# Side-chain choices in a minibinder for a Pedobacter DUF7507 protein

The target, a DUF7507 domain-containing protein from Pedobacter sp. R20-19: NPATPACPTCTITPLPSSPAIRLTKTGSFADANNNGKAEVGETINYTFKVENTGNVTVTDLNITDTKVTIVGGPITLAPGATDNSTFTAAYTITQTDVDAGRVDNLATATGKDPKGNPVSDDSESGNPADPN

The starting binder, 67 residues long: QSLEDLFLEGYSPEERPILRFGFSIMKRIIPLLQSDSEADRARGVRNFDALMKQLREQFDQLAKNQQ

Co-folded model of the target and the binder:
Amino acid sequence: NPATPACPTCTITPLPSSPAIRLTKTGSFADANNNGKAEVGETINYTFKVENTGNVTVTDLNITDTKVTIVGGPITLAPGATDNSTFTAAYTITQTDVDAGRVDNLATATGKDPKGNPVSDDSESGNPADPN
Amino acid sequence: QSLEDLFLEGYSPEERPILRFGFSIMKRIIPLLQSDSEADRARGVRNFDALMKQLREQFDQLAKNQQ
């Protein structure tokens, strides 16, 4: 065992480490004028659910997004814990979005396992509950 | 009717959601800024800066949309 601890006479049984997080992004319309059209200037409110689906604590957990600055964080999540409320963002719809008929953006959650190694998940890249 | 609602009546329908978002987030940031913990105050400052940047981005985009 190359990771010998400070107890040279101890038996070492390695414990498997499975760091993992899962990011879910939910958008809702703050339709201020309710005129039946998707319009430039309307706001989408984003909320985020982050789950620690692994068996180790994840620290320094933040969320970033390609289009918007996200408010909240950083947080620490114990194994199995979920955060539903810390991270939020809002996005104002542009003419380009209306012309395209959709708003696309990518959110990425990042954190660190107890050894300092990165842990991440994208809202689009590997989680079927979180497609964009 | 709350003071927030009365304040927002002076703004356009497009401006109100941006400001309402700002108010909702400030309610969570203020306790951090007022905390005895340096770590909490630092987190509060970081989140206040992020909120200001977010609000600026939304108002800039709203202004651009008027072209």

The site ran across the target's Thr88–Ile93 strand, from Val40 and Gly41 at one end to the Val71–Pro74 loop at the other. The binder covered it with helices 2 and 3. Every reported effect on binding came from calculation rather than experiment, and the structures were predictions too.

## Helix 3 and its neighbours

The first design changed binder Gln58 to Ser and scored level with the start. Gln had rested against target Ala90, whereas the shorter Ser only grazed Ala90 and Thr92. That contact apparently mattered little at this stage, and Gln stayed.

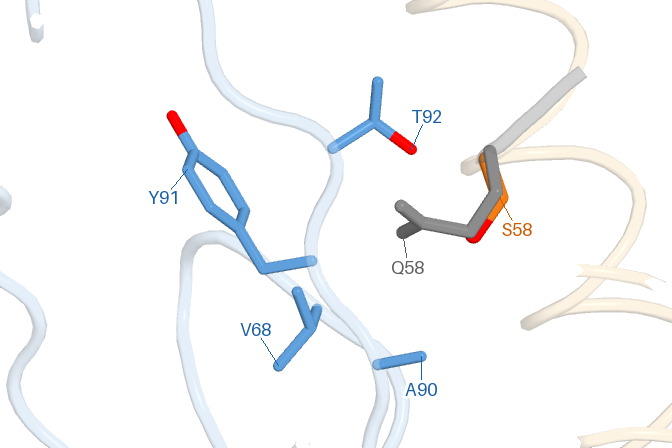
Gln58 to Ser near target Ala90 and Thr92, with the old side chain gray, the new one orange and target residues blue. Throughout, dashed lines are the polar contacts of just the one model drawn; a bond that most other predictions lack is treated as absent in the text.

Mutating Glu14 to Met and Asn65 to Met also left the score essentially unchanged. Met14 settled against target Gly41 and Glu42, where Glu had made little contact. Met65 still met target Val40 and added Gly41, but lacked Asn's hydrogen bond to the Ile93 backbone. Gains and losses may have cancelled, and neither was kept.

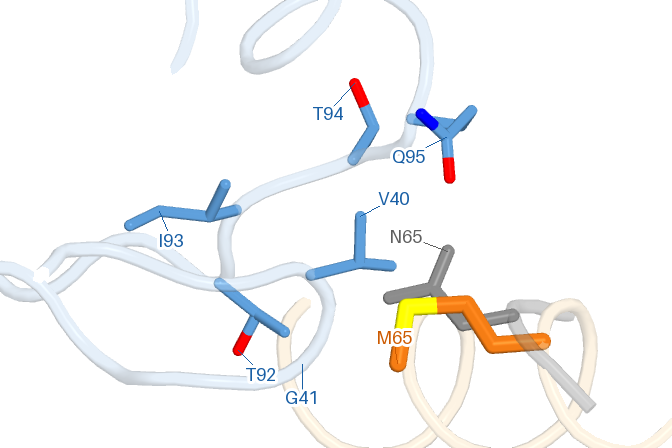
Asn65 to Met beside target Val40, Gly41 and Ile93.

With Phe21 to Leu and Arg43 to Tyr, the binder underperformed the start in silico. Phe had covered target Thr88, Ala89 and Ala90, and Arg had lain along Gly73 and Pro74. The variant could not be placed reliably. Leu offers less flat surface than Phe, but either mutation could have been responsible.

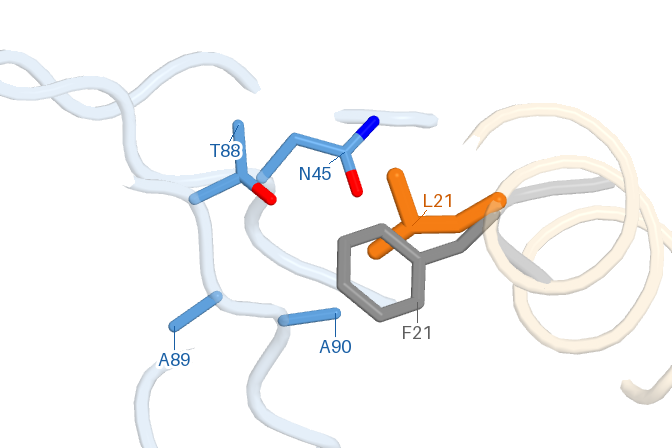
Phe21 to Leu, overlaid on the earlier pose, by target Thr88, Ala89 and Ala90.

Asn47 to Gln with Gln61 to Ser scored below the start, with an uncertain binding mode. Asn47 had hydrogen-bonded to the backbone of target Gly72 and Gly73, and Gln61 had contacted Thr92 and Thr94. An extra methylene might put the amide at 47 out of register, though the shortening at 61 could also have mattered.

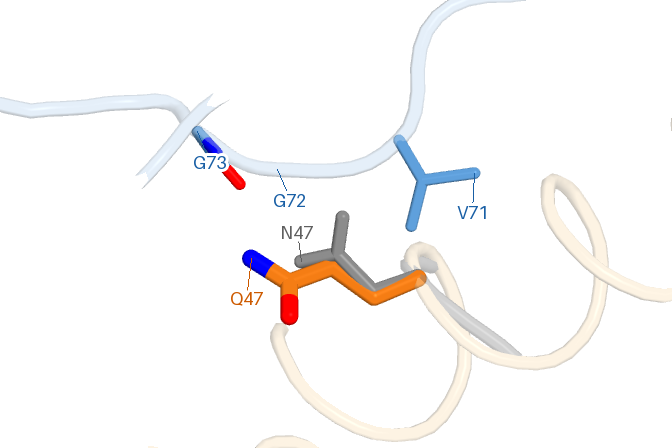
Asn47 to Gln, overlaid on the earlier pose, by target Val71, Gly72 and Gly73.

Gln58 to Met, on its own, underperformed the start and gave no trustworthy model. Since Ser had been tolerated, this spot by target Ala90 may favor polar side chains over a long hydrophobic one.

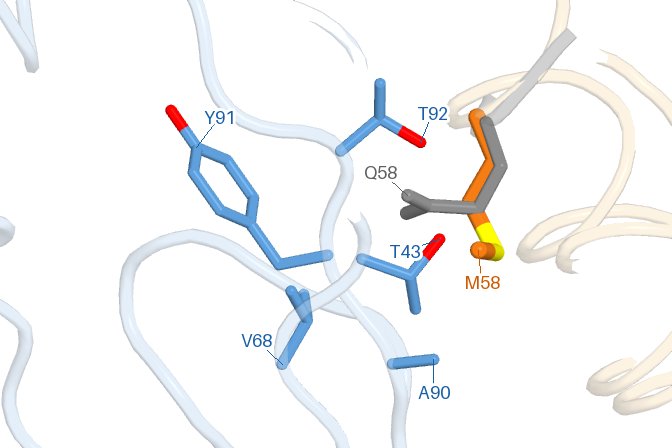
Gln58 to Met near target Ala90, Tyr91 and Thr92.

Arg43 to Trp with Ala50 to Gln likewise scored below the start. Arg had flanked target Pro74, and Ala had sat just off Thr69–Val71. Either bulkier replacement might have crowded the loop, but the pose was too uncertain to tell.

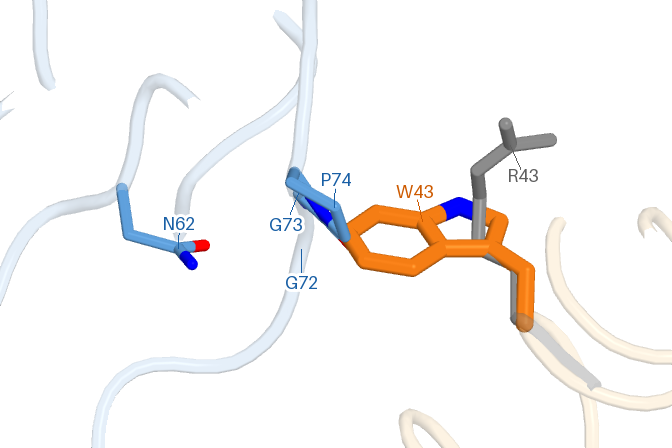
Arg43 to Trp, overlaid on the earlier pose, near target Gly73 and Pro74.

## The Gly41 patch and the Thr69–Pro74 loop

Glu14 to Phe outperformed the start in silico and became the best design so far. Glu had only skimmed target Asn33 and Gly41, while Phe lay against Gly41 and Glu42. Glycine leaves backbone exposed for a ring to cover, and removing an acid near Glu42 may also have helped. Met had reached the same residues without a net gain, though alongside another mutation.

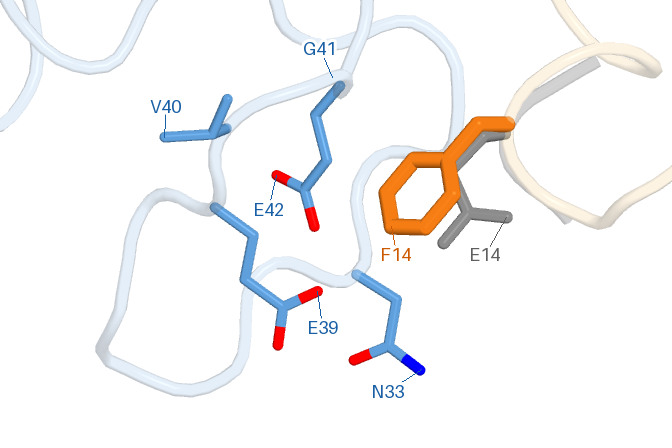
Glu14 to Phe beside target Gly41 and Glu42.

On that Phe14 background, Glu57 to Lys with Leu62 to Met scored far below the best design so far. Glu57 had hydrogen-bonded to the side chain and backbone of target Thr69, and Leu62 had contacted Gly41 and Thr92. No dependable pose emerged. Lys cannot accept hydrogen bonds as Glu does, which is one possible cause.

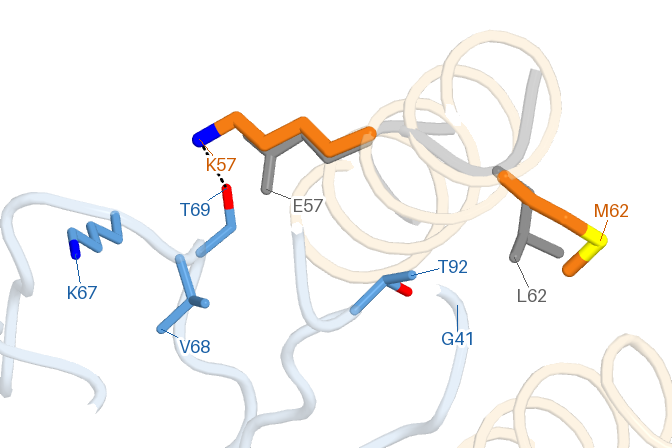
Glu57 to Lys and Leu62 to Met, with target Gly41, Thr69 and Thr92.

Asn47 to Phe with Ala50 to Pro underperformed by a wide margin, leaving the binder's placement unclear. Phe cannot reproduce Asn's hydrogen bonds to target Gly72 and Gly73, and Pro could have distorted helix 3 where Ala met target Val71.

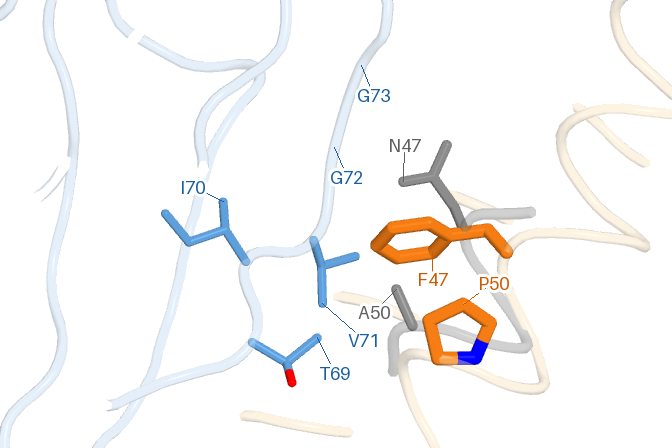
Asn47 to Phe and Ala50 to Pro, overlaid on the earlier pose, along target Thr69–Gly73.

Arg28 to His with Arg43 to Thr also scored far below the best design so far. The arginines had reached the target's Ser85 backbone and Gly73–Pro74, respectively. Both replacements were shorter and largely uncharged, but without a reliable model their effects could not be separated.

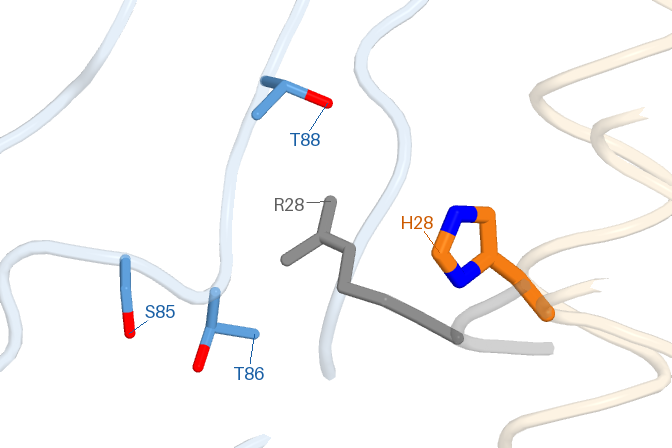
Arg28 to His, overlaid on the earlier pose, near target Ser85 and Thr86.

Ile18 to Trp with Leu62 to Phe underperformed heavily, again without a credible pose. Ile had lightly brushed target Thr43 and Thr92, and Leu had also met Thr92. Two larger rings in that neighbourhood may have been too much bulk.

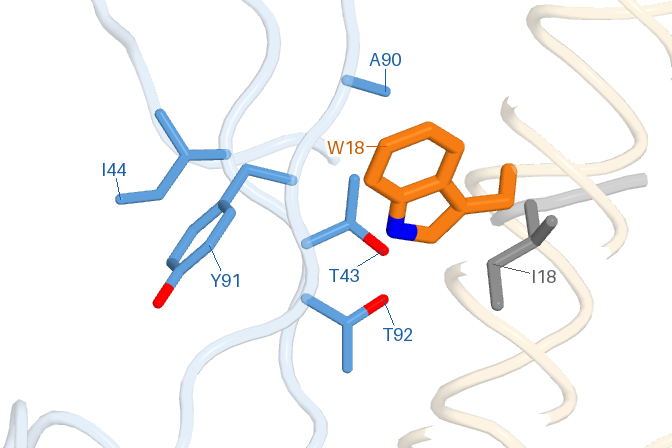
Ile18 to Trp, overlaid on the earlier pose, near target Thr43 and Thr92.

## The strand face around Thr88

Phe21 to Trp with Gln54 to Ala scored far above the Phe14 design, and both were carried forward. Like Phe, Trp covered target Thr88–Ala90. It gave up Asn45 but reached Val71 and hydrogen-bonded to Thr88, as an indole can and a phenyl ring cannot. Ala54 lost Gln's hydrogen bond to the target Thr69 backbone and its Ala89 contact, resting against Thr69 instead. Binder Gln58 also gained contact with target Tyr91 and a hydrogen bond to the Thr92 backbone. The smaller Ala may have made room for a closer fit, but neither mutation was tested alone.

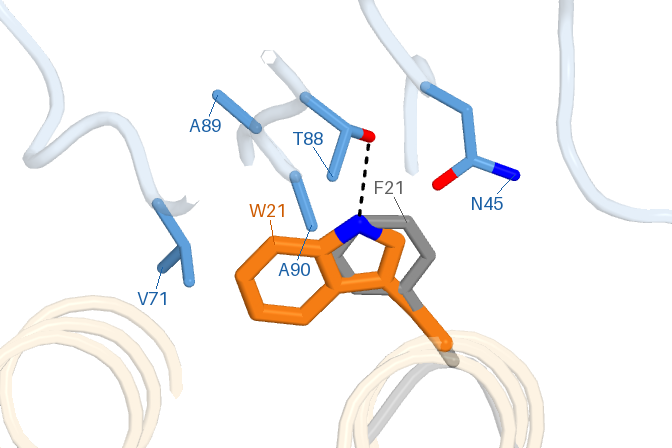
Phe21 to Trp among target Val71, Thr88, Ala89 and Ala90.

Ala50 to Pro with Leu62 to Ala underperformed this new best design. Pro stayed at the fringe of target Thr69–Val71, as Ala had. Ala62 lost target Gly41 and hardly reached Thr92, and binder Arg46 lost its hydrogen bond to target Asn62. Lost packing or helix strain could explain the drop.

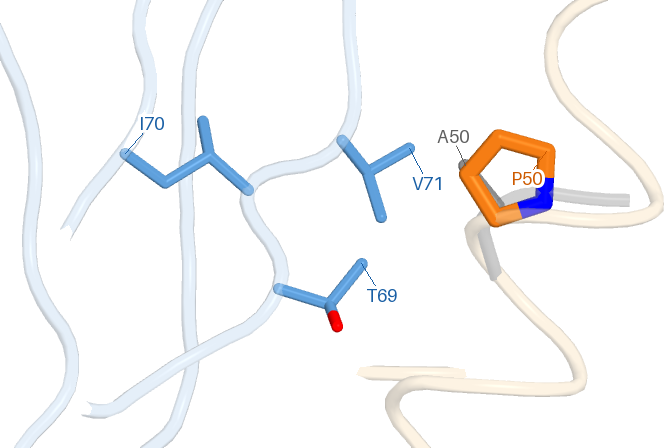
Ala50 to Pro beside target Thr69, Ile70 and Val71.

Ile25 to Pro with Arg28 to His scored on a par with the best design so far and was not kept. Pro preserved Ile's contacts with target Val71 and Thr88. His lost Arg's backbone hydrogen bonds to Ser85 and Thr86, while binder Trp21 and Gln58 gained others. This hinted that Thr43 in the binder, rather than His28, had driven the earlier drop, although the backgrounds differed.

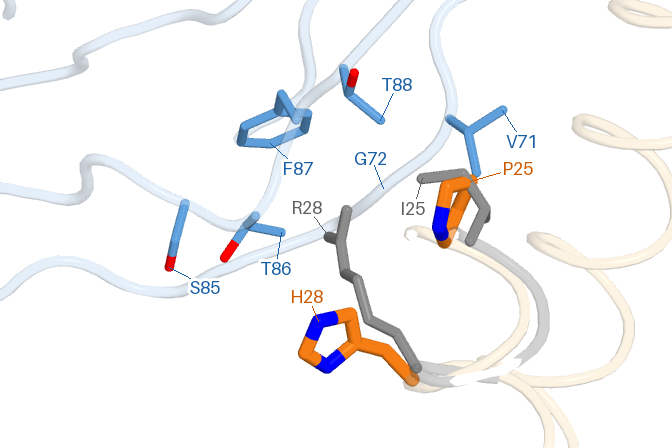
Ile25 to Pro and Arg28 to His, with target Val71, Ser85, Thr86 and Thr88.

## The perimeter of the site

Phe14 to Tyr with Asn65 to Val outperformed the best design so far in silico and replaced it. Tyr retained target Gly41 and Glu42 and extended to Ala32. Val kept Val40 and traded the Ile93 backbone hydrogen bond for contact with Thr94, while binder Gln61 gained a hydrogen bond to the target Thr92 backbone. Together, they seemed to cover this end more fully.

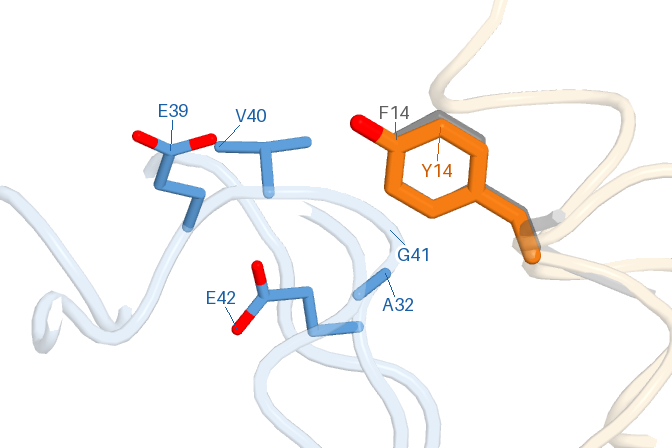
Phe14 to Tyr near target Ala32, Gly41 and Glu42.

Ile25 to Tyr with Leu62 to Tyr scored far below that design. Both rings kept their predecessors' target contacts, and Tyr25 even added a hydrogen bond to the Gly72 backbone. Binder Asn47 lost contact with target Val71, but the contacts hardly explained so large a fall.

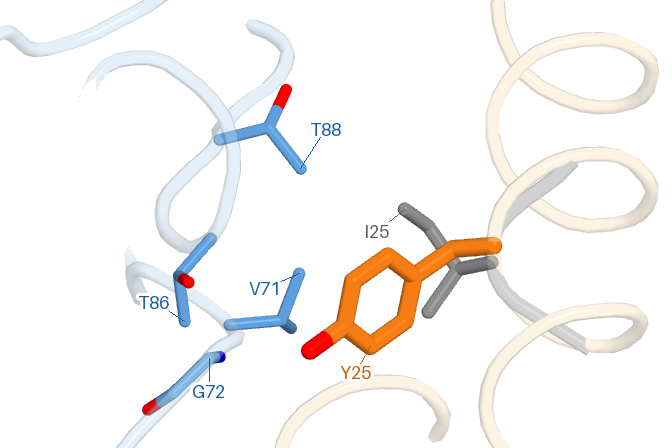
Ile25 to Tyr near target Val71, Gly72 and Thr88.

Arg28 to Met made no appreciable difference to the score, so Arg stayed. Met lost the hydrogen bonds to the target's Ser85 and Thr86 backbone and found no stable partner. As with His, this suggested those bonds contributed little to predicted binding.

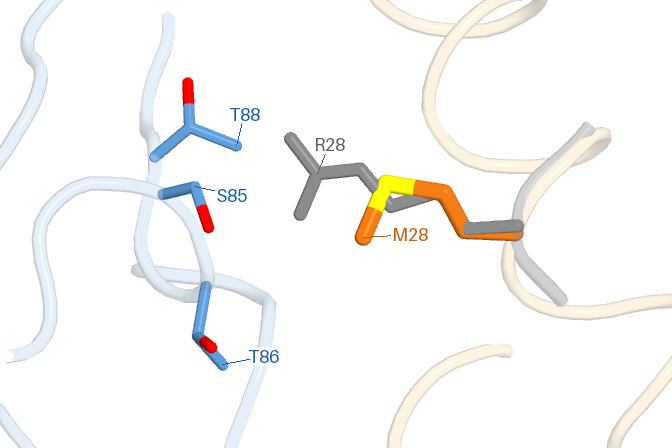
Arg28 to Met near target Ser85 and Thr86.

Arg43 to Lys with Lys53 to Leu roughly matched the best design so far and was not adopted. Lys43 preserved contact with target Gly73 and Pro74 and hydrogen-bonded to the Pro74 backbone. Position 53 remained marginal to target Thr69. A long, basic side chain thus seemed adequate at 43.

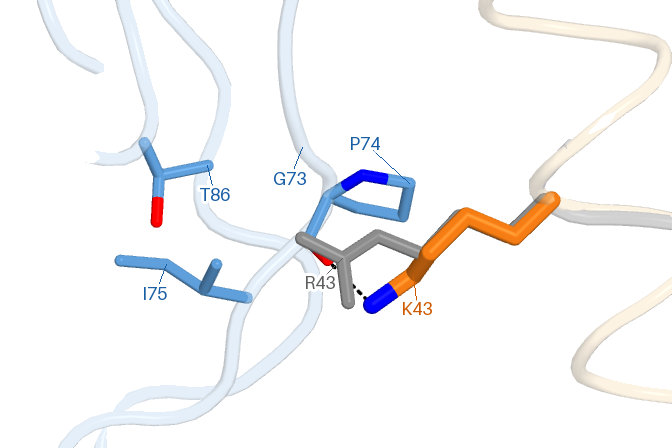
Arg43 to Lys beside target Gly73 and Pro74.

## What this target wants from a binder

The overall best design carried Tyr14, Trp21, Ala54 and Val65, and scored far above the start with a confidently predicted interface.

Its sequence: QSLEDLFLEGYSPYERPILRWGFSIMKRIIPLLQSDSEADRARGVRNFDALMKALREQFDQLAKVQQ

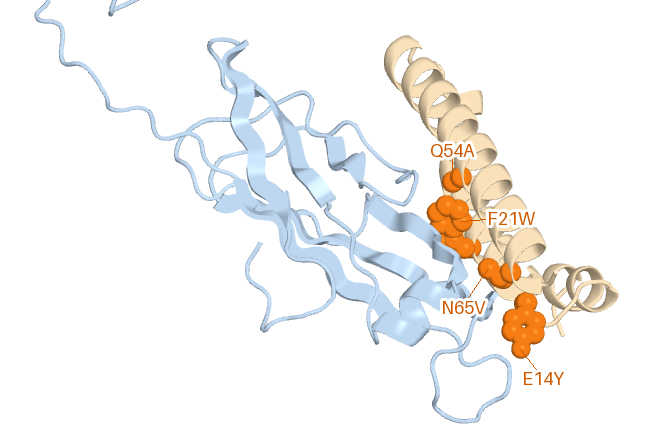
The final complex, with the target pale blue, the binder pale orange and side chains that differ from the start as orange spheres.

The predictions favored an aromatic ring at binder position 14, over target Gly41 and Glu42, the one gain traced to a single mutation. They favored Trp21 across target Val71 and Thr88–Ala90 together with a small Ala54, and Tyr14 together with a compact, hydrophobic Val65 by target Val40 and Thr94.

Polar binder residues held the target's exposed backbone and threonines: Asn47 at Gly72 and Gly73, Glu57 at Thr69, and Gln58 and Gln61 at Thr92. The predictions supported keeping these, along with Leu62 and a long, basic residue at 43. Position 28 appeared forgiving.

Met58 was disfavored on its own. Designs with rings at 43 or 62, any replacement of Asn47 or Leu62, or Gln or Pro at 50 also scored lower, but each carried a second mutation, so those warnings are less certain.